A binder for this site must cover a helix of aromatic and aliphatic side chains while accommodating the charges around it, since burying an unpartnered charge can cost more than the packing repays. The target is an Activator of Hsp90 ATPase homologue 1/2-like C-terminal domain-containing protein from Micrococcales. All structures and outcomes here are in silico predictions from a model of the interface, not measurements.

Target sequence: MTTNETRDITITRILNAPVQTLWNLWTDPAAVTQWWGPEDYTSPSARIDLREGGAYLFAMQAPAEQGGLVSYTGGSYAKIAPMERLEFTQNLTDAEGVLLPEEALPEGFSQNVYTIVEFRDVNGLTELTITEKGWTRSLMSVFSYAGMHQSLDKVAALLDQVRAA

The starting binder, a 66-residue helical miniprotein: LSESSERFLELVRRFLIKAGVPPETIAHQMKMLIRALERDEDGDSVSMEDLFSEEELEEQYDRYYQ

Folding the sequences together gives this model.
């Protein structure tokens, strides 16, 4: 049996803020740098050209005890429905947004992952659904899933800090 | 954590060790997976084992290490 089949990854969260706030967290580069990356990662930079066909490029940096490596994720927007939906591709790239060649990718890493982010109002809060389509079935897909949850934990923590302040 | 989640974590840990991943990196990656597994117990998301089963992990391990 081959294990080269793909699977979609879907995460849904109810987040304690209005849709406009969540939309800004995904569409304002300064906001993206506050949460992009797993728990102990930081985000040194983000660029967004928010239009259909526009490019984005997000950086995350591993903690020093893991070597401090900076990684880039980039792609282009395919659909933008303000405060409702973003559709875009995700790729591992270099610092200029050029796709890394296959031999430079971690084993099992999927390129050109089509990603859908949906923002739905639920009584003044946001139901956020993220779908990443077509991940190669691999240990890397498990780490991507876990990393997405950790990024969303950072988003949730930011929202709690703002509300408490 | 469930018994199957703990077995999955042990298989992942062994895979990372055999791959030569530094111990500090293993510790961080295992912490990441544990938190994700604890979240999956709420039942609103696809479990990590549904994304990549123990059988598939063992197959990748065999391919990778011959």
């Amino acid at each position: 049996m081959t294990t080269n089949e793909t699977r979609d990854i879907t995460i849904t969260r109810i987040l304690n803020a209005p849709v406009q706030t969540l939309w800004n967290l995904w569409t304002d580069p300064a906001a993206v740098t506050q949460w992009w990356g797993p728990e102990d990662y930081t985000s040194p930079s983000a660029r967004i050209d928010l239009r259909e066909g526009g490019a984005y490029l997000f950086a995350m940096q591993a903690p020093a005890e893991q070597g401090g490596l900076v990684s880039y994720t980039g792609g282009s927007y395919a659909k933008i429905a303000p405060m409702e939906r973003l559709e875009f591709t995700q790729n591992l790239t270099d610092a200029e947004g050029v796709l890394l060649p296959e031999e430079a990718l971690p084993e099992g890493f999927s390129q050109n992952v089509y990603t859908i982010v949906e923002f739905r109002d639920v009584n003044g809060l946001t139901e956020l659904t993220i779908t990443e389509k077509g991940w190669t079935r691999s240990l890397m897909s498990v780490f991507s899933y876990a990393g997405m949850h950790q990024s969303l934990d950072k988003v949730a923590a930011l929202l709690d800090q703002v509300r408490a302040a | 954590l469930s018994e199957s989640s703990e077995r999955f974590l042990e298989l992942v840990r062994r895979f990372l060790i055999k791959a030569g991943v530094p111990p500090e990196t293993i510790a961080h990656q295992m912490k990441m997976l544990i938190r994700a597994l604890e979240r999956d117990e709420d039942g609103d998301s696809v479990s990590m084992e549904d994304l990549f089963s123990e059988e598939e992990l063992e197959e990748q391990y065999d391919r990778y290490y011959q």

Each mutant is made from the best design so far, its parent.

The first mutant carries L16D in helix 1, H28N and M32L in helix 2, and E56Y in helix 4, and our calculations indicate that it disfavors complex formation. Neither it nor the starting design docks convincingly, so contacts cannot explain the difference. The start remains the parent.

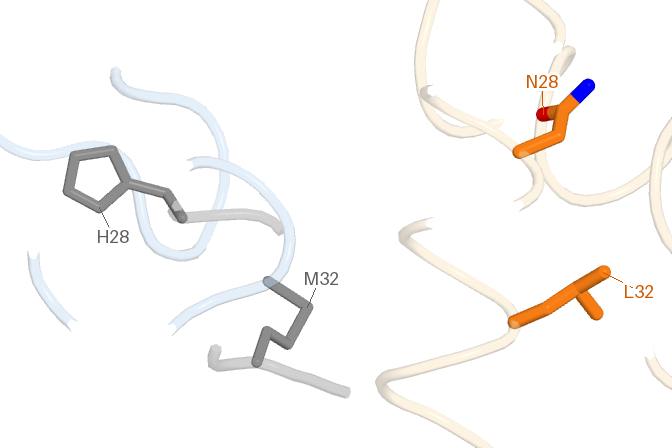
M32L and H28N with the old binder laid onto the new pose, in close-up colours of gray for old side chains, orange for new and blue for target residues, though none is near enough to draw here. These views use one predicted model apiece and draw its polar contacts as dashes; only those that persist from model to model count as bonds in the text.

Given R63Q in helix 4, the model expects essentially unaltered binding. Removing this positive charge leaves the placement just as uncertain, and the parent stands.

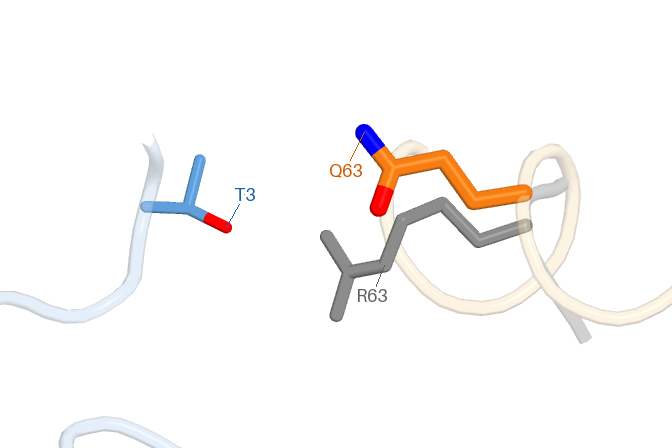
R63Q beside target Thr3.

The variant with F15Y in helix 1 and M48L in helix 3 is predicted to bind better and becomes the parent. A credible pose now appears. The binder's Tyr15 rests on target Leu139 and hydrogen-bonds to Glu107, using a hydroxyl that phenylalanine lacks, while its Leu48 lies against target Val142 and Tyr145. Both replacements make chemical sense, but their contributions cannot be separated.

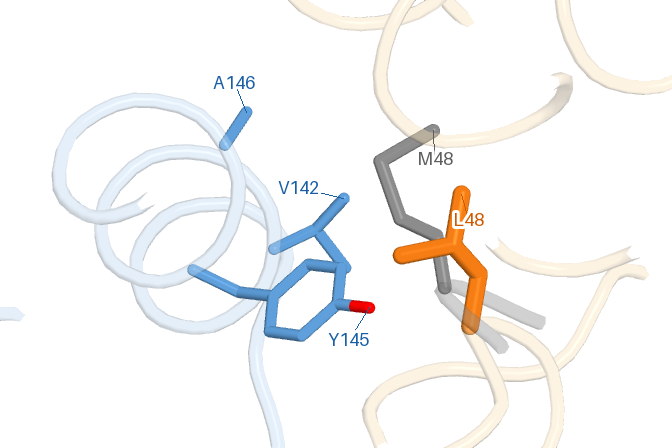
M48L with target Val142, Tyr145 and Ala146.

For the binder carrying Q29I and R39M, both in helix 2, predicted association is disfavored relative to the parent, which we keep. The pose becomes unreliable. In the parent, binder Gln29 contacts target Phe143, and binder Arg39 lies along target His149 and forms a salt bridge with Asp153, despite the like charge of nearby Arg13. Methionine cannot form that ion pair, a plausible cause of the loss.

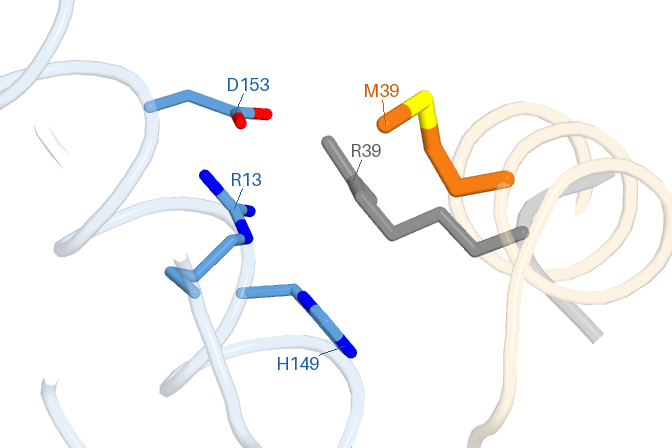
R39M, laid onto the parent's pose, with target Arg13, His149 and Asp153.

If you make H28S in helix 2, modelled binding goes up, and we carry it forward. The histidine leaned on target Tyr41, whereas the serine hydrogen-bonds to target Gln66. A small hydroxyl seems well suited to this polar loop.

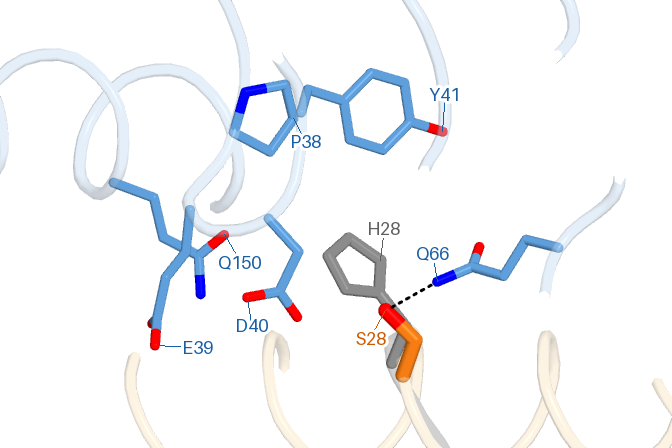
H28S among target Glu39, Tyr41, Gln66 and their neighbors.

Combining Y15H, E24P, R39K and L51G, across the first three helices, sharply reduces predicted affinity, so the parent stays. No dependable pose survives. Binder Glu24 only grazed the target, but Tyr15 covered target Leu139, Arg39 paired with target Asp153, and Leu51 contacted target Arg7 and Tyr145. Glycine removes that last side chain altogether, lysine keeps arginine's charge without its flat guanidinium, and both glycine and proline can unsettle helices. Any of these could contribute.

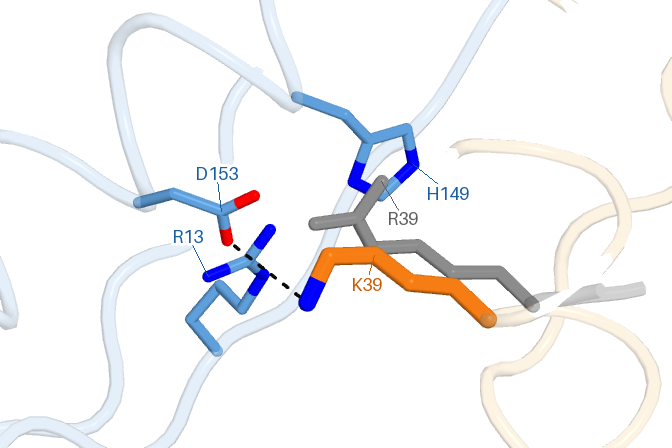
R39K with target Arg13, His149 and Asp153.

With S28Y, the loop replacements V46K and F52A, and E59Q in helix 4, our calculations indicate little effect on complex formation, and none is kept. Binder Tyr28 trades the bond to target Gln66 for one to the backbone of Glu39, and spreads over Tyr41 and Gln66. Meanwhile, binder Lys46 loses valine's packing and backbone bond with target Tyr145, and Ala52 reaches only target Ser138. Position 59 stays off the interface. With binder Leu51 gaining a backbone bond to target Ser138, gains and losses may simply cancel.

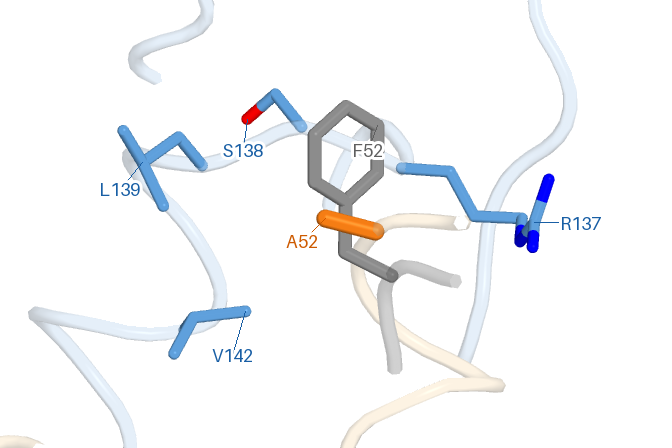
F52A with target Arg137, Ser138, Leu139 and Val142.

Given F52I alone, the model expects about the same binding, and the parent is unchanged. Phenylalanine spans target Arg137, Ser138, Leu139 and Val142, while isoleucine contacts just Ser138 and Val142. This loop position evidently does not need a ring.

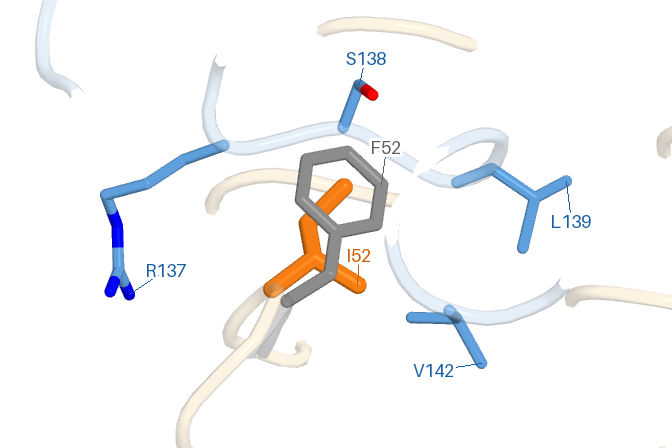
F52I against target Arg137, Ser138, Leu139 and Val142.

The variant pairing Q29I with F52L is a predicted stronger binder and takes over as parent. Leucine preserves the full reach of phenylalanine, and isoleucine gives target Phe143 a nonpolar neighbor in place of an amide. Binder Val12 and Met32 also close in on that ring, with Met32 leaving target Pro38. Better burial of Phe143 is a reasonable explanation, though the credit is shared. Tolerance of Q29I here also points to R39M as the earlier liability.

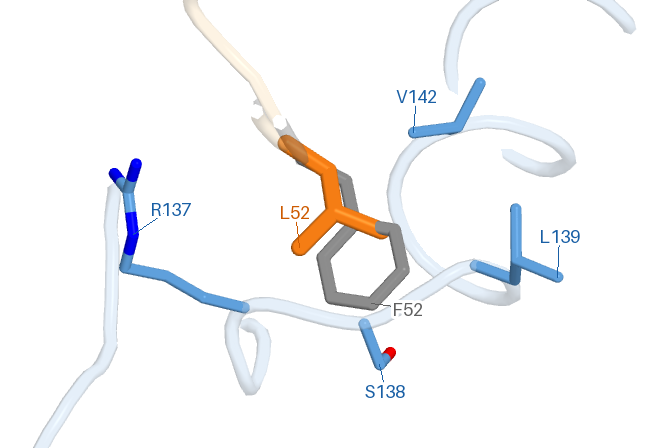
F52L against target Arg137, Ser138, Leu139 and Val142.

For the binder with S28P and E56D, computed association is less favorable than for the parent, and both are set aside. Proline gives up the hydrogen bond to target Gln66 and may strain helix 2. In helix 4, aspartate retains the salt bridge to target Arg137 and is no longer close to the like charge of target Glu5, so I suspect the proline.

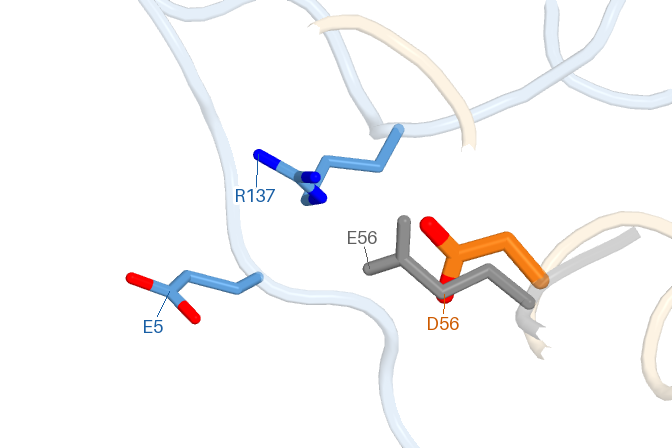
E56D with target Glu5 and Arg137.

If you make E49L in helix 3, predicted binding stays put, as does the parent. Neither side chain engages the target steadily, so the added hydrocarbon has nothing to cover. A new backbone bond from binder Asp50 to target Arg137 brings no evident benefit.

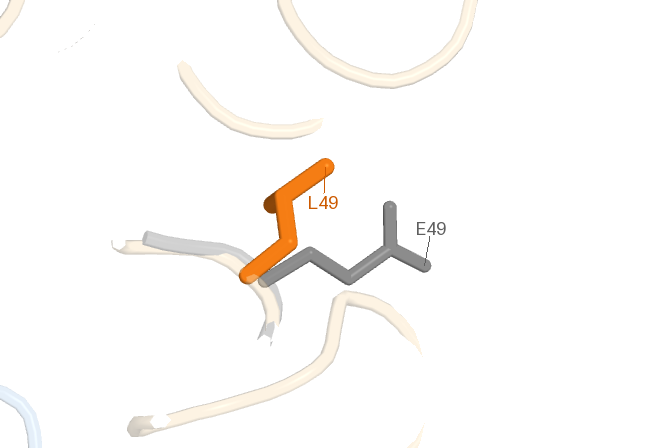
E49L, with no target residue near enough to draw.

The L48M and L57V pair greatly reduces computed affinity and is discarded. Methionine at 48 keeps target Tyr145 but loses Val142, and the shorter valine in helix 4 scarcely reaches target Leu139. New contacts from binder Asp40, Asp50 and Gln60 do not compensate, suggesting that close nonpolar fit matters more here.

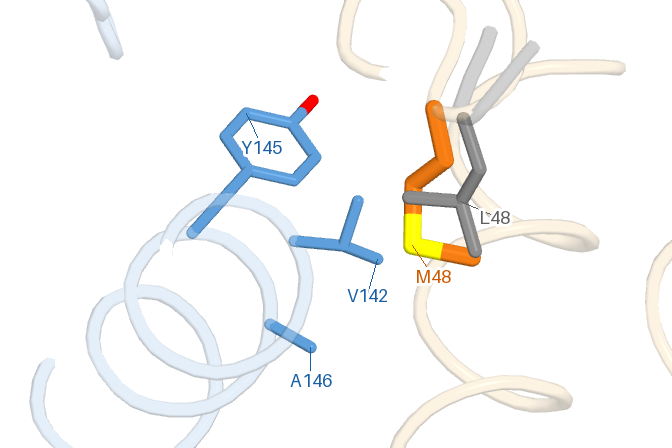
L48M with target Val142, Tyr145 and Ala146.

For E24A and A36T in helix 2, L51I in helix 3 and E58Q in helix 4, our calculations favor complex formation, giving a new parent. Binder Thr36 adds target Tyr145 to alanine's contact with Ala146. Binder Ile51 exchanges target Arg7 for Ser141 while holding Val142 and Tyr145. Binder Ala24 largely withdraws from target Gln66, and position 58 makes no lasting contact. The branched side chains may fit the target helix more snugly, but neither is tested alone.

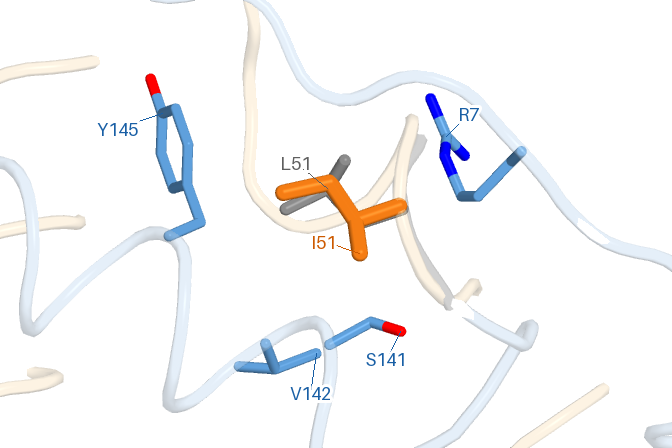
L51I with target Arg7, Ser141, Val142 and Tyr145.

Given T25F and T36W in helix 2, the model expects much diminished binding, and we keep the parent. The phenylalanine gains contact with target Gln66, but the tryptophan leaves target Ala146 to lie on Tyr145 and His149, and binder Leu33 loses target Phe143. The added bulk probably props the helix away from its seat.

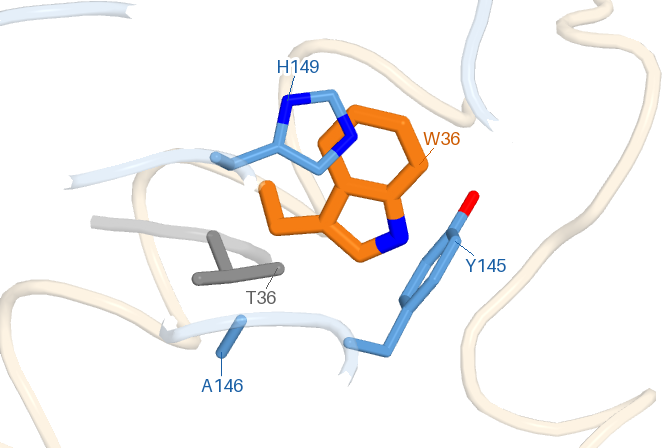
T36W with target Tyr145, Ala146 and His149.

The Y64K variant, altered in helix 4, is predicted to bind better and is adopted. Tyrosine only brushed target Glu107, whereas lysine forms a salt bridge with it. A flexible cation suits this acidic loop residue, and as the only replacement it earns the credit.

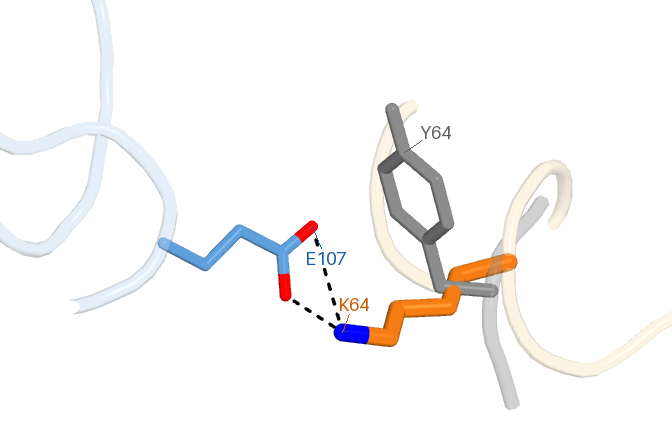
Y64K beside target Glu107.

For the binder carrying E6R and V12T in helix 1, D40E in helix 2 and S47V in helix 3, predicted association is favored over the parent, and all four are kept. Binder Arg6 stays off the interface, and Thr12 retains valine's contacts with target Leu139 and Phe143. The longer Glu40 now packs against target Tyr145 and hydrogen-bonds to it, and binder Val47 joins it on that ring. Binder Phe8 picks up target Val142. Fuller enclosure of Tyr145 may explain the gain, even though binder Val46 loses its backbone bond there.

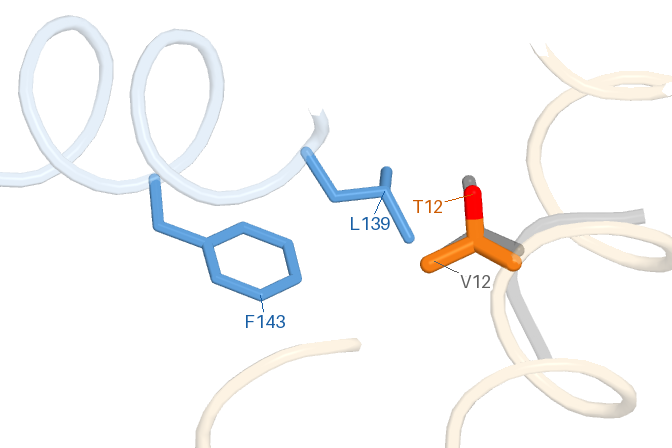
V12T with target Leu139 and Phe143.

If you make M32Q, R39S, I51M and E56A together, modelled binding drops steeply, and the parent stands. The pose is no longer trustworthy. Binder Met32 had covered target Phe143, Ala146 and Gln150, and Ile51 had sat among target Ile9, Ser141, Val142 and Tyr145. Serine and alanine also forfeit the salt bridges to target Asp153 and Arg137. With packing and charge both disturbed, no single cause stands out.

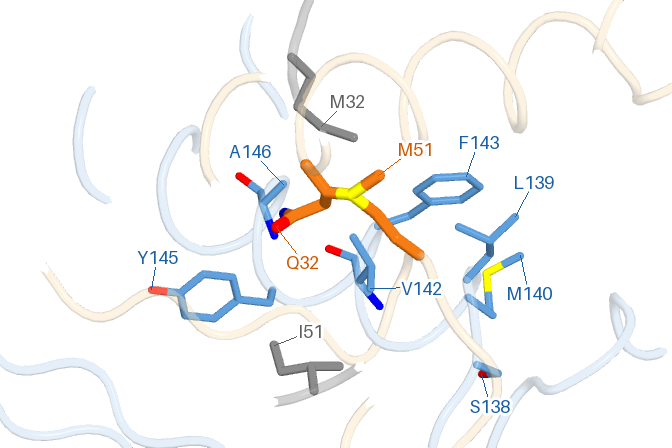
I51M and M32Q, laid onto the parent's pose, with target Val142, Phe143, Tyr145, Ala146 and their neighbors.

The I51E replacement alone severely reduces predicted affinity and is not kept. It too leaves no reliable pose. Glutamate would put a carboxylate against target Ile9, Val142 and Tyr145, where the cost of shedding water probably goes unrepaid.

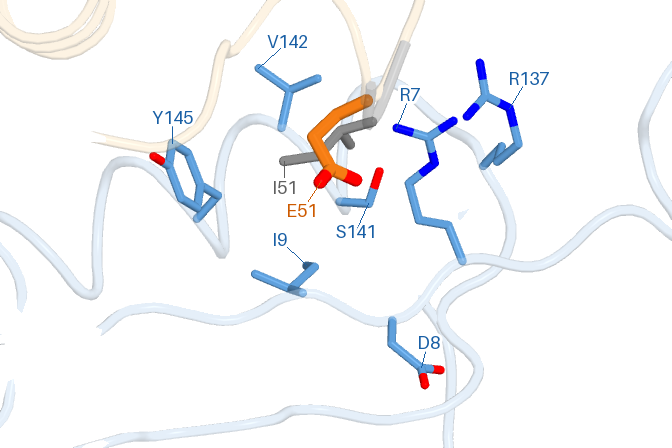
I51E with target Arg7, Ile9, Ser141, Val142 and Tyr145.

The best design overall is thus the mutant that added E6R, V12T, D40E and S47V. It is predicted to bind far better than the start, with a confidently modelled interface.

Its sequence: LSESSRRFLELTRRYLIKAGVPPATIASIMKMLIRTLEREEDGDSVVLEDILSEEELQEQYDRKYQ

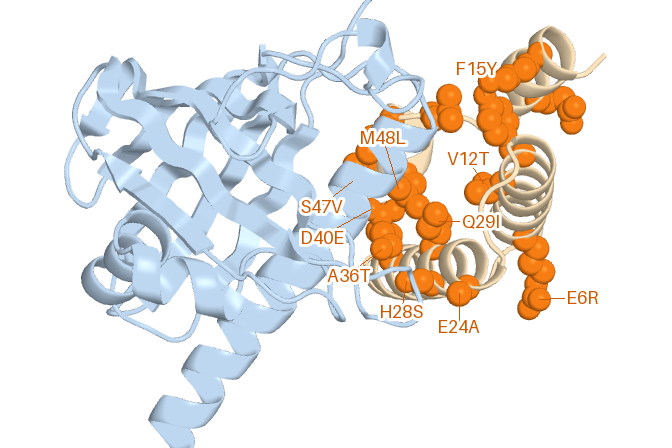
The final complex, with the target pale blue, the binder pale orange and side chains that differ from the start as orange spheres.

The predictions favor a close, mostly aliphatic cover for the target helix. Binder Leu48 and Ile51 lie on target Val142 and Tyr145, with leucine at 52 and 57 against target Leu139. Binder Thr12, Leu16, Ile29, Met32 and Leu33 surround target Phe143. A compact residue at 36 fits beside target Ala146, while binder Val47 and Glu40 help enclose Tyr145.

Around that core, the model favors matched polar partners: binder Tyr15 and Lys64 for target Glu107, Ser28 for target Gln66, Arg39 for target Asp153 and an acid at 56 for target Arg137. Binder positions 49, 58 and 59 offer little direct contact. Avoid a negative charge at 51, the clearest single penalty. On the weaker evidence of combined replacements, also avoid tryptophan at 36, proline at 28, exchanging the leucines at 48 and 57, and giving up the arginine at 39.